Substitutions in a nanobody against an archaeal Fido domain-containing protein

The target is a Fido domain-containing protein from Archaea: MLKKYGGWLGFERGIIVFKSILTEAKAAKGIYRKAAILLRGIGTRRIFKDGNHRTAQALTETFLEMNNMQMKIQDSKEIIKFIKGILHHDIDEIEEWLKHGTTKRSNESFS

The starting nanobody, numbered sequentially like the target: QVQLQESGGGLVQPGGSLRLSCAASGTILSFLVMGWYRQAPGKERELVASILIGDVTMYAESVEGRFTISRDNVKNTLYLQMNSLKPEDTAMYYCRDRYRNSWGQGTQVTVSS

Computed backbone of the complex, before any changes:
């Protein structure tokens, strides 16, 4: 029985998933909101065998830069840390983090 | 390790064309987030064209319709076709692998009468 990791099927499937995330982003209004959809979509899906978080960073940075914008946080280690925990945030929080380097609800919880 | 080498720059008259090449070694470009940047004297480096996975392309407004980014996965080479060149396109042009944050050494494009 053949086991294949990161083969042809995985690559083509990754492209399909990426294009569906782009379709989602196109439907959103606002450059930072589109970027939030890209970051969460790429960061949470295993589009590629390795480097999904770094790919999410690179694609989102490139999209913002082409629109004359950038993430507030520039440090890659801090960005990757945020992406690894991205499912703890909704799109509004991710958008705020991209713009200002923090979420709208602050990093402190109220009980 | 990715190594990037640009070529194809030169002196050209306004309205002319050039094709820049960026040869990559150490990795396959088909999965990369690649872009062409330029830097004119006294100005900040700017992204002018990008190609993403699945061959999705984006262009700066200043070059849209005149520049075309593409790649050849067999030759592992990124291209920038530049048409209808203007003096304001004069700059050092760099290719970049955003995934690895690697830059080429640059190739000069000069558009002058």
């Amino acid at each position: 029985m053949l086991k294949k990791y990161g083969g042809w099927l995985g690559f083509e499937r990754g492209i399909i998933v990426f294009k569906s995330i782009l379709t989602e982003a196109k439907a959103a209004k606002g450059i930072y909101r589109k970027a939030a959809i890209l970051l969460r979509g790429i960061g949470t899906r295993r589009i590629f065998k390795d480097g999904n978080h770094r790919t999410a960073q690179a694609l989102t940075e490139t999209f913002l830069e082409m629109n004359n914008m950038q993430m507030k946080i520039q440090d890659s280690k801090e960005i990757i840390k945020f992406i690894k925990g991205i499912l703890h945030h909704d799109i509004d929080e991710i958008e705020e983090w991209l713009k200002h380097g923090t979420t709208k609800r602050s990093n402190e919880s109220f009980s | 390790q990715v190594q990037l080498q640009e070529s194809g720059g030169g002196l050209v008259q306004p309205g002319g064309s050039l094709r820049l090449s960026c040869a990559a070694s150490g990795t396959i470009l088909s999965f990369l987030v690649m872009g062409w940047y330029r830097q004119a004297p006294g100005k900040e480096r700017e992204l002018v064209a990008s190609i993403l996975i699945g061959d999705v392309t984006m262009y700066a407004e200043s070059v849209e319709g005149r520049f075309t980014i593409s790649r050849d996965n067999v030759k592992n080479t990124l291209y920038l076709q530049m048409n209808s060149l203007k003096p304001e396109d004069t700059a050092m042009y760099y290719c970049r692998d955003r995934y690895r944050n690697s830059w080429g050494q640059g190739t000069q494009v000069t558009v002058s009468s």

All structures here are computed, as is every verdict on whether binding rises, falls or holds; nothing was measured.

In the nanobody's CDR1, Val33 rests against the target's helical residues Ala58, Leu59 and Thr62. What does V33I do?

Result: The substitution is predicted to be neutral, and the starting design remains the current lead. Isoleucine touches the same residues, so the site seems to accept an extra carbon without rewarding it.

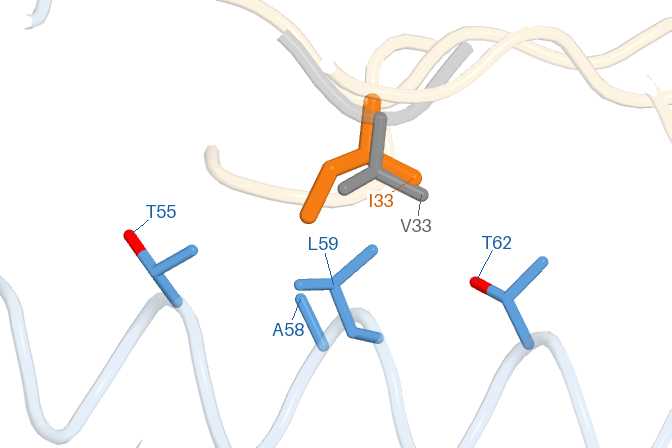
V33I beside target Ala58, Leu59 and Thr62, with the old side chain gray, the new one orange and the target's residues blue. Dashes in these pictures mark polar contacts in a single prediction; the text counts only contacts that most of the models share.

Val56 in CDR2 contacts target Phe18 and Leu22, while Tyr99 in CDR3 lies against target Arg54 and Thr55. How does V56W+Y99V fare?

Result: The modelled interaction gets stronger, and this becomes the current lead. Trp56 keeps the old contacts and extends to target Leu38 and Phe63, whereas Val99 only grazes the target. A large ring covering more hydrophobic surface is a plausible cause, though the substitutions are not tested separately.

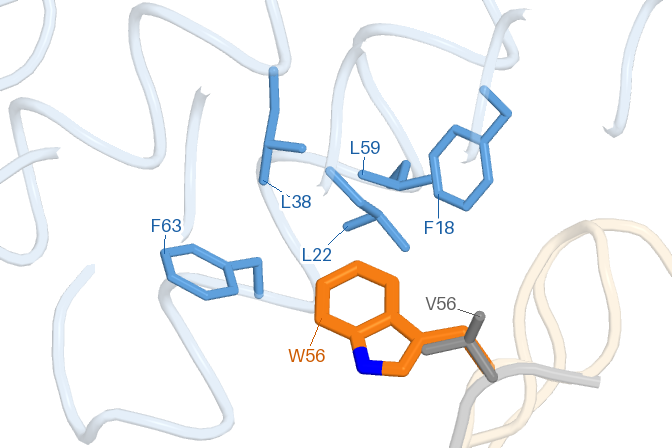
V56W with target Phe18, Leu22, Leu38, Leu59 and Phe63.

Leu52 in CDR2 now sits against target Leu59 and Thr62. What follows from L52N?

Result: It is predicted to boost binding and is carried forward. Asn52 keeps only the Leu59 contact, and the nanobody's Trp56 now reaches that residue too. The smaller, polar side chain may let the tryptophan settle in, although the contacts alone do not establish this.

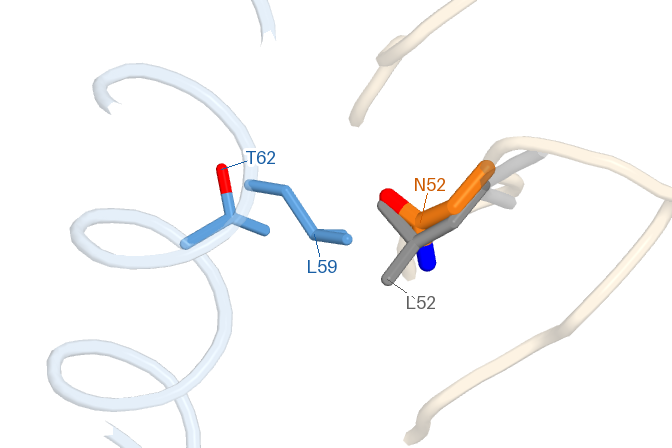
L52N next to target Leu59 and Thr62.

The nanobody's Val33 still meets target Ala58, Leu59 and Thr62. What happens with V33D?

Result: This step is predicted to destabilize the complex severely, and it is dropped. No reliable bound arrangement emerges. Aspartate probably pays heavily for shedding water in a largely nonpolar site with no positive partner.

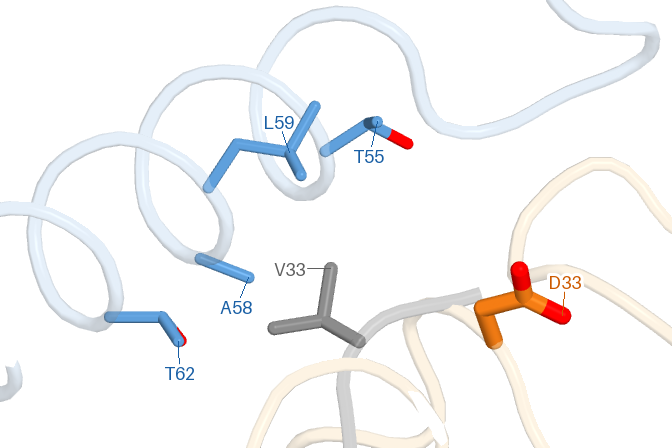
V33D with target Thr55, Ala58, Leu59 and Thr62.

Leu29 in CDR1 just brushes target Tyr5, and Gly54 in CDR2 does the same to target Ile15. What is the effect of L29Q+G54P?

Result: Predicted binding is essentially unchanged, so the current lead stays. Gln29 finds no lasting partner. Pro54 lies against target Phe11 and Ile15, while the nanobody's Ile53 loses touch with target Thr55. Small gains and losses may cancel.

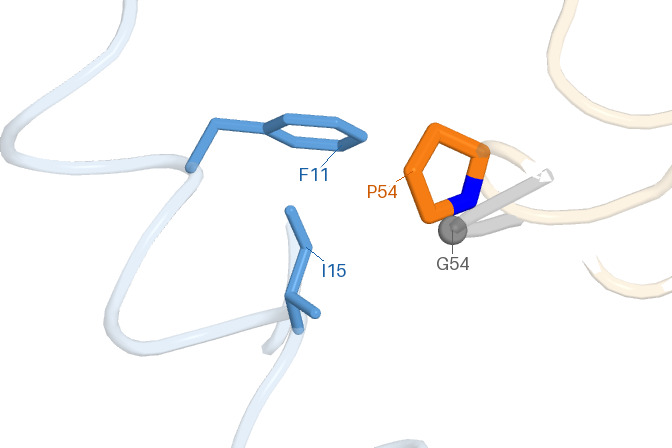
G54P near target Phe11 and Ile15.

In CDR1, Leu29 skims target Tyr5 and Ser30 rests on it; in CDR2, Ile53 contacts target Phe18, Phe48 and Thr55. How does L29G+S30L+I53W compare with the current lead?

Result: The combination is predicted to be beneficial and takes over as the current lead. Trp53 retains the isoleucine's partners, adds target Ile15, Ile42 and Leu59, and hydrogen-bonds to the backbone of target Gly14. Leu30 meets target Phe11 and Phe48, while Gly29 stays peripheral. Tryptophan seems well suited here, offering a broad nonpolar face and a ring NH, but the credit belongs to the set.

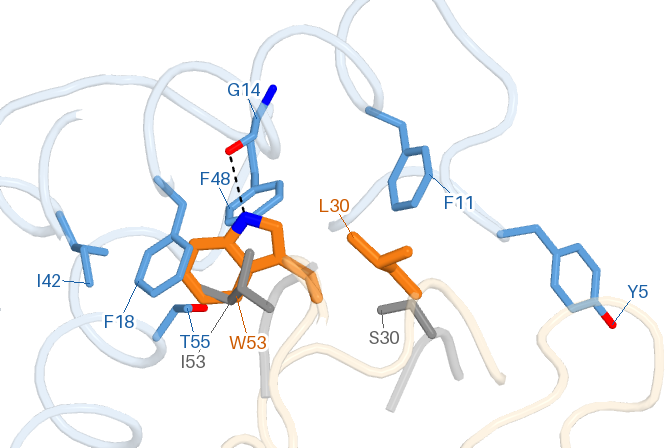
I53W and S30L among target Tyr5, Phe11, Gly14, Phe18, Ile42, Phe48 and Thr55.

Arg98 in CDR3 forms salt bridges with target Glu61 and Glu65, hydrogen-bonds to Thr62 and touches Ala58. What does R98Q change?

Result: The modelled interaction holds about steady, and arginine is retained. Gln98 keeps the hydrogen bond to target Thr62 but gives up the salt bridges. These may contribute little net stability, since pairing charges also means pulling them away from water.

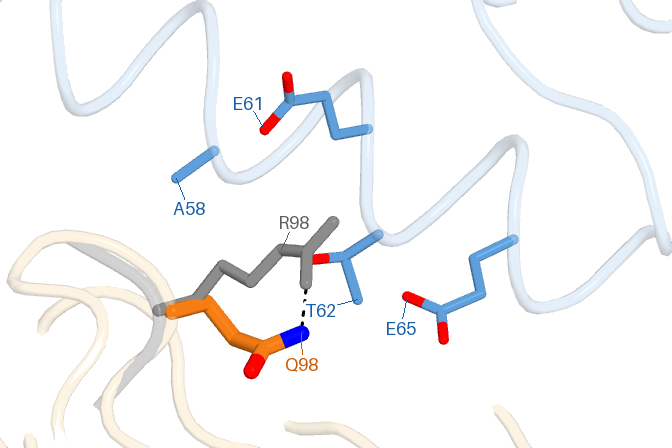
R98Q facing target Ala58, Glu61, Thr62 and Glu65.

The nanobody's Leu30 lies against target Phe11 and loop residue Phe48. How does L30V turn out?

Result: A neutral effect is predicted, leaving the current lead in place. The shorter valine loses both aromatic partners and only grazes target Leu2. This suggests that the leucine's contacts are dispensable.

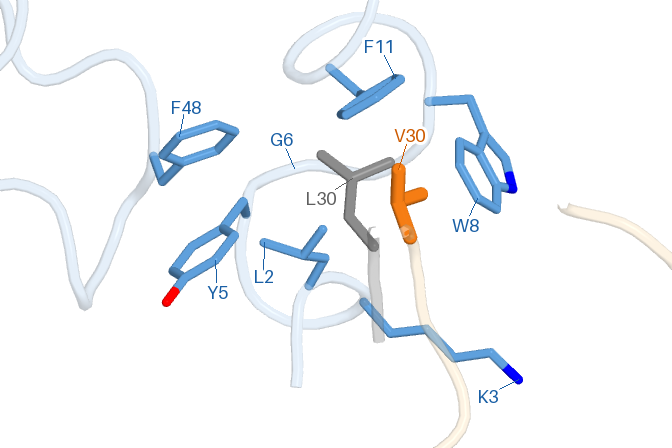
L30V with target Leu2, Tyr5, Phe11 and Phe48.

Within CDR2, Asn52 touches target Phe18 and Leu59, Trp56 spans target Phe18, Leu22, Leu38, Leu59 and Phe63, and Tyr59 brushes target Met66. What comes of N52M+W56F+Y59I?

Result: The modelled interaction gets much weaker, and the set is discarded. Met52 and Ile59 have the same partners as before. Phe56 keeps target Phe18 and Leu22 and picks up Lys19, but no longer reaches Leu38, Leu59 or Phe63. The nanobody's Leu30 also loses its aromatic contacts. The smaller ring may leave hydrophobic surface uncovered, though any of the substitutions could contribute.

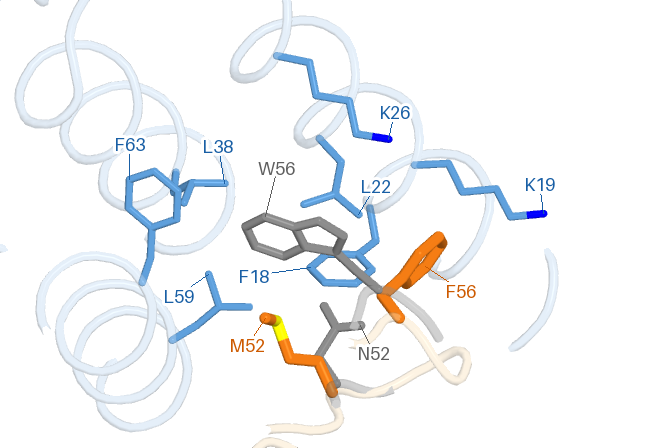
W56F and N52M with target Phe18, Lys19, Leu22, Leu38, Leu59 and Phe63.

The nanobody's Leu30 contacts target Phe11 and Phe48, its Trp56 covers the patch around target Phe18 and Phe63, and its Arg98 pairs with target Glu61 and Glu65. What does L30Y+W56V+R98T do?

Result: It is predicted to diminish binding sharply and is not kept. The model cannot place the nanobody with confidence. Losing the tryptophan's packing is a likely factor, yet the starting design docks with Val56, so the other substitutions or the changed surroundings probably matter too.

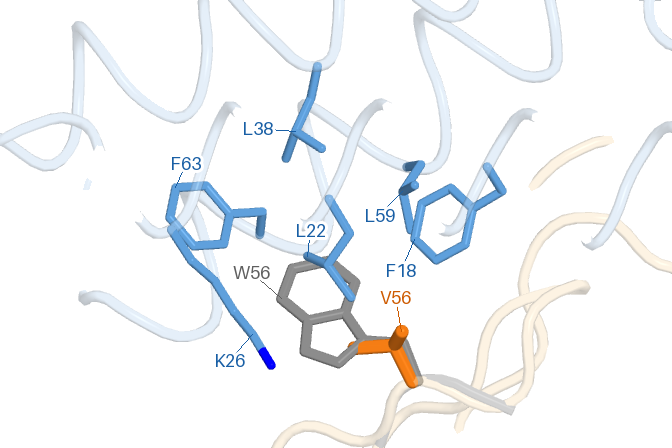
W56V laid onto the earlier design's pose, with target Phe18, Leu22, Leu38, Leu59 and Phe63.

Ser50 in CDR2 makes only glancing contact with target Thr62 and Met66. What is the effect of S50I?

Result: The substitution is predicted to be strongly deleterious, so serine stays. Ile50 does press against both residues, but other nanobody contacts disappear: Asn52 with target Leu59, Trp56 with target Leu38, and Met58 with target Thr62. The branched side chain may act as a wedge that unseats the rest of the loop.

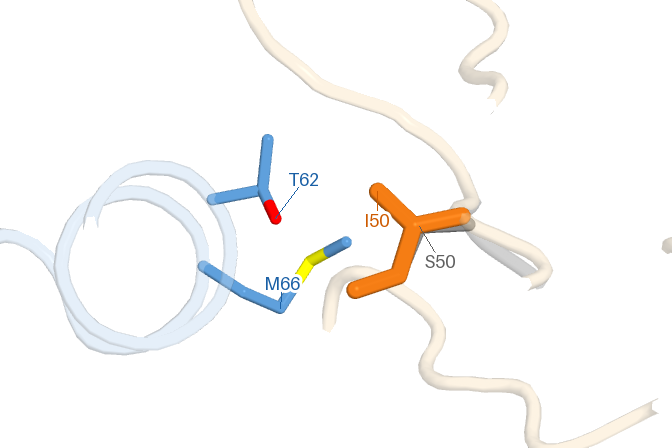
S50I beside target Thr62 and Met66.

The nanobody's Val33 sits on target Ala58, Leu59 and Thr62, and its Gly54 lightly touches target Ile15, Phe18 and Lys19. How does V33K+G54Q fare?

Result: Predicted binding falls steeply, and the current lead stands. There is no dependable docked model to inspect. A long, charged lysine probably suits this nonpolar site no better than aspartate does, although Gln54 may share the blame.

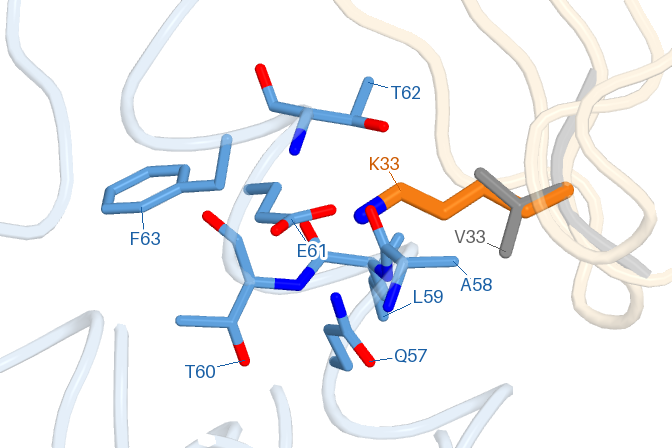
V33K laid onto the earlier design's pose, near target Ala58, Leu59, Glu61 and Thr62.

With the nanobody's Val33 against that same stretch of target helix, what happens with V33P?

Result: Marked destabilization of the complex is predicted, and valine is kept. Again the binding mode is unresolved. Proline is nonpolar, but it restricts the backbone and lacks an amide hydrogen, so it may distort the strand leaving CDR1.

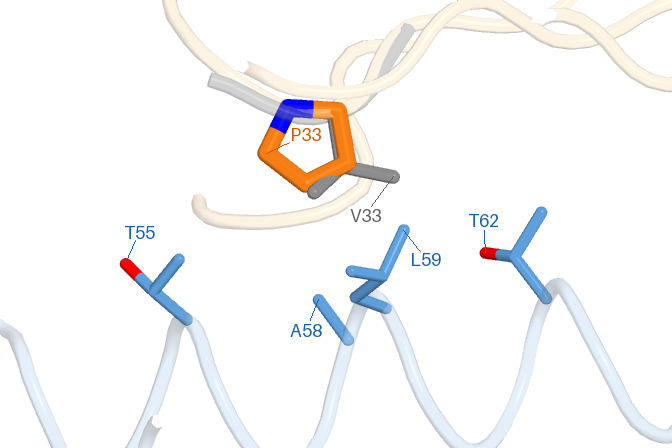
V33P laid onto the earlier design's pose, with target Thr55, Ala58, Leu59 and Thr62.

Leu32 in CDR1 contacts target Phe48. In CDR2, Asn52 meets target Phe18 and Leu59, and Gly54 skims target Ile15, Phe18 and Lys19. What follows from L32I+N52S+G54E?

Result: The modelled interaction gets weaker, and none of these is adopted. Ile32 adds target Thr55 and Glu54 rests on target Ile15 and Phe18, but Ser52 hardly reaches its partners. The nanobody's Trp56 loses target Phe63, and its Leu30 loses target Phe11 and Phe48. A charge against hydrophobic residues or looser packing at position 52 could be responsible.

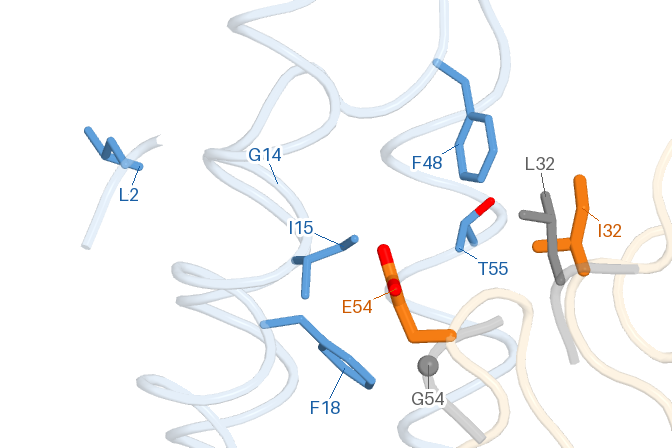
G54E and L32I with target Ile15, Phe18, Phe48 and Thr55.

Val99 in CDR3 now touches target Thr55. What does V99W do?

Result: This step is predicted to diminish binding, and valine remains. Trp99 lies against target Arg54 and Thr55 and hydrogen-bonds to the latter. However, the nanobody's Arg98 loses its hydrogen bond to target Thr62, and its Leu30 parts from target Phe48. The bulk may shift the nanobody enough to outweigh the local gain.

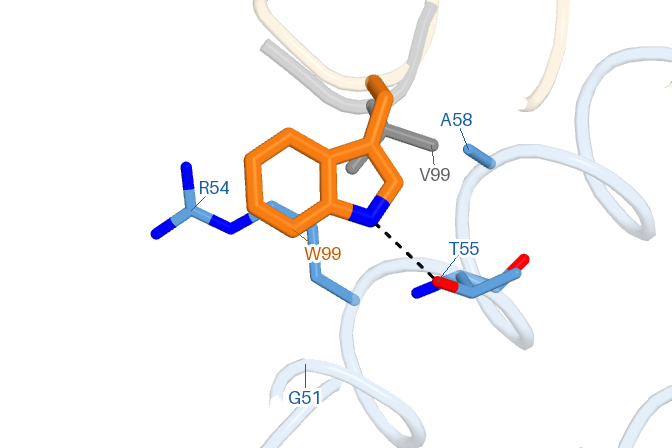
V99W beside target Arg54, Thr55 and Ala58.

The nanobody's Asn52 is tucked against target Phe18 and Leu59. How does N52R turn out?

Result: A large loss of binding is predicted, and the substitution is rejected. No trustworthy complex is obtained. Arginine is probably too long and too highly charged for a hydrophobic site shared with the nanobody's tryptophans.

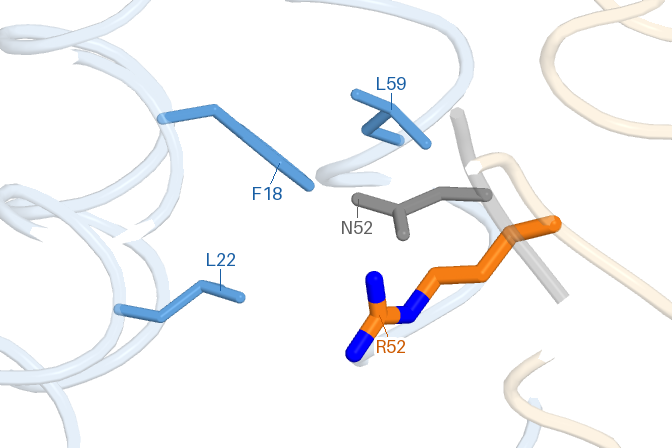
N52R laid among target Phe18, Leu22 and Leu59.

The best design overall carries L29G+S30L+L52N+I53W+V56W+Y99V. It is predicted to bind far more strongly than the starting nanobody, and its interface is modelled with confidence.

Its sequence is: QVQLQESGGGLVQPGGSLRLSCAASGTIGLFLVMGWYRQAPGKERELVASINWGDWTMYAESVEGRFTISRDNVKNTLYLQMNSLKPEDTAMYYCRDRVRNSWGQGTQVTVSS

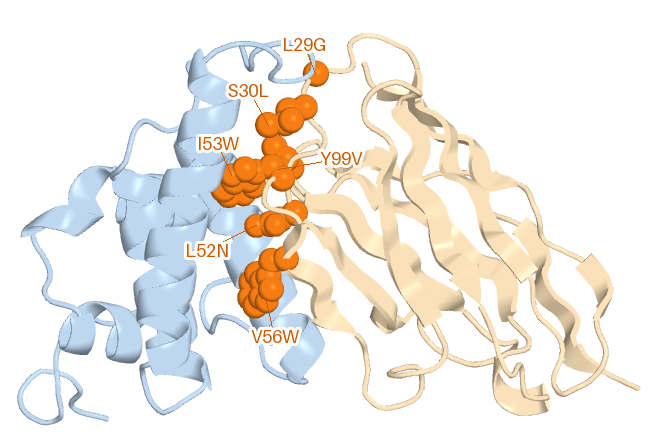
The final complex, with the target pale blue, the nanobody pale orange and the side chains that differ from the start as orange spheres.

For this target, the predictions favor broad hydrophobic coverage of its helices by CDR2. Nanobody Trp53 covers target Ile15, Phe18, Ile42 and loop residue Phe48 and bonds to the Gly14 backbone, while Trp56 covers target Phe18, Leu22, Leu38, Leu59 and Phe63. Both arrive alongside other substitutions, so their individual worth is inferred. Around them, the predictions favor compact nanobody residues: asparagine at 52, serine at 50, valine or isoleucine at 33, and valine over tryptophan at 99.

The nanobody's Met58 and framework Leu47 cover target Met66, and its Tyr37 hydrogen-bonds to target Glu65, though none of these is varied. Nanobody position 98 accepts arginine or glutamine, both of which hydrogen-bond to target Thr62, and position 30 accepts leucine or valine. The predictions argue against charge at nanobody positions 33 and 52, proline at 33, added bulk at 50 or 99 and, less certainly, a smaller residue at 56. A new contact appears to help only if the rest of the interface stays seated.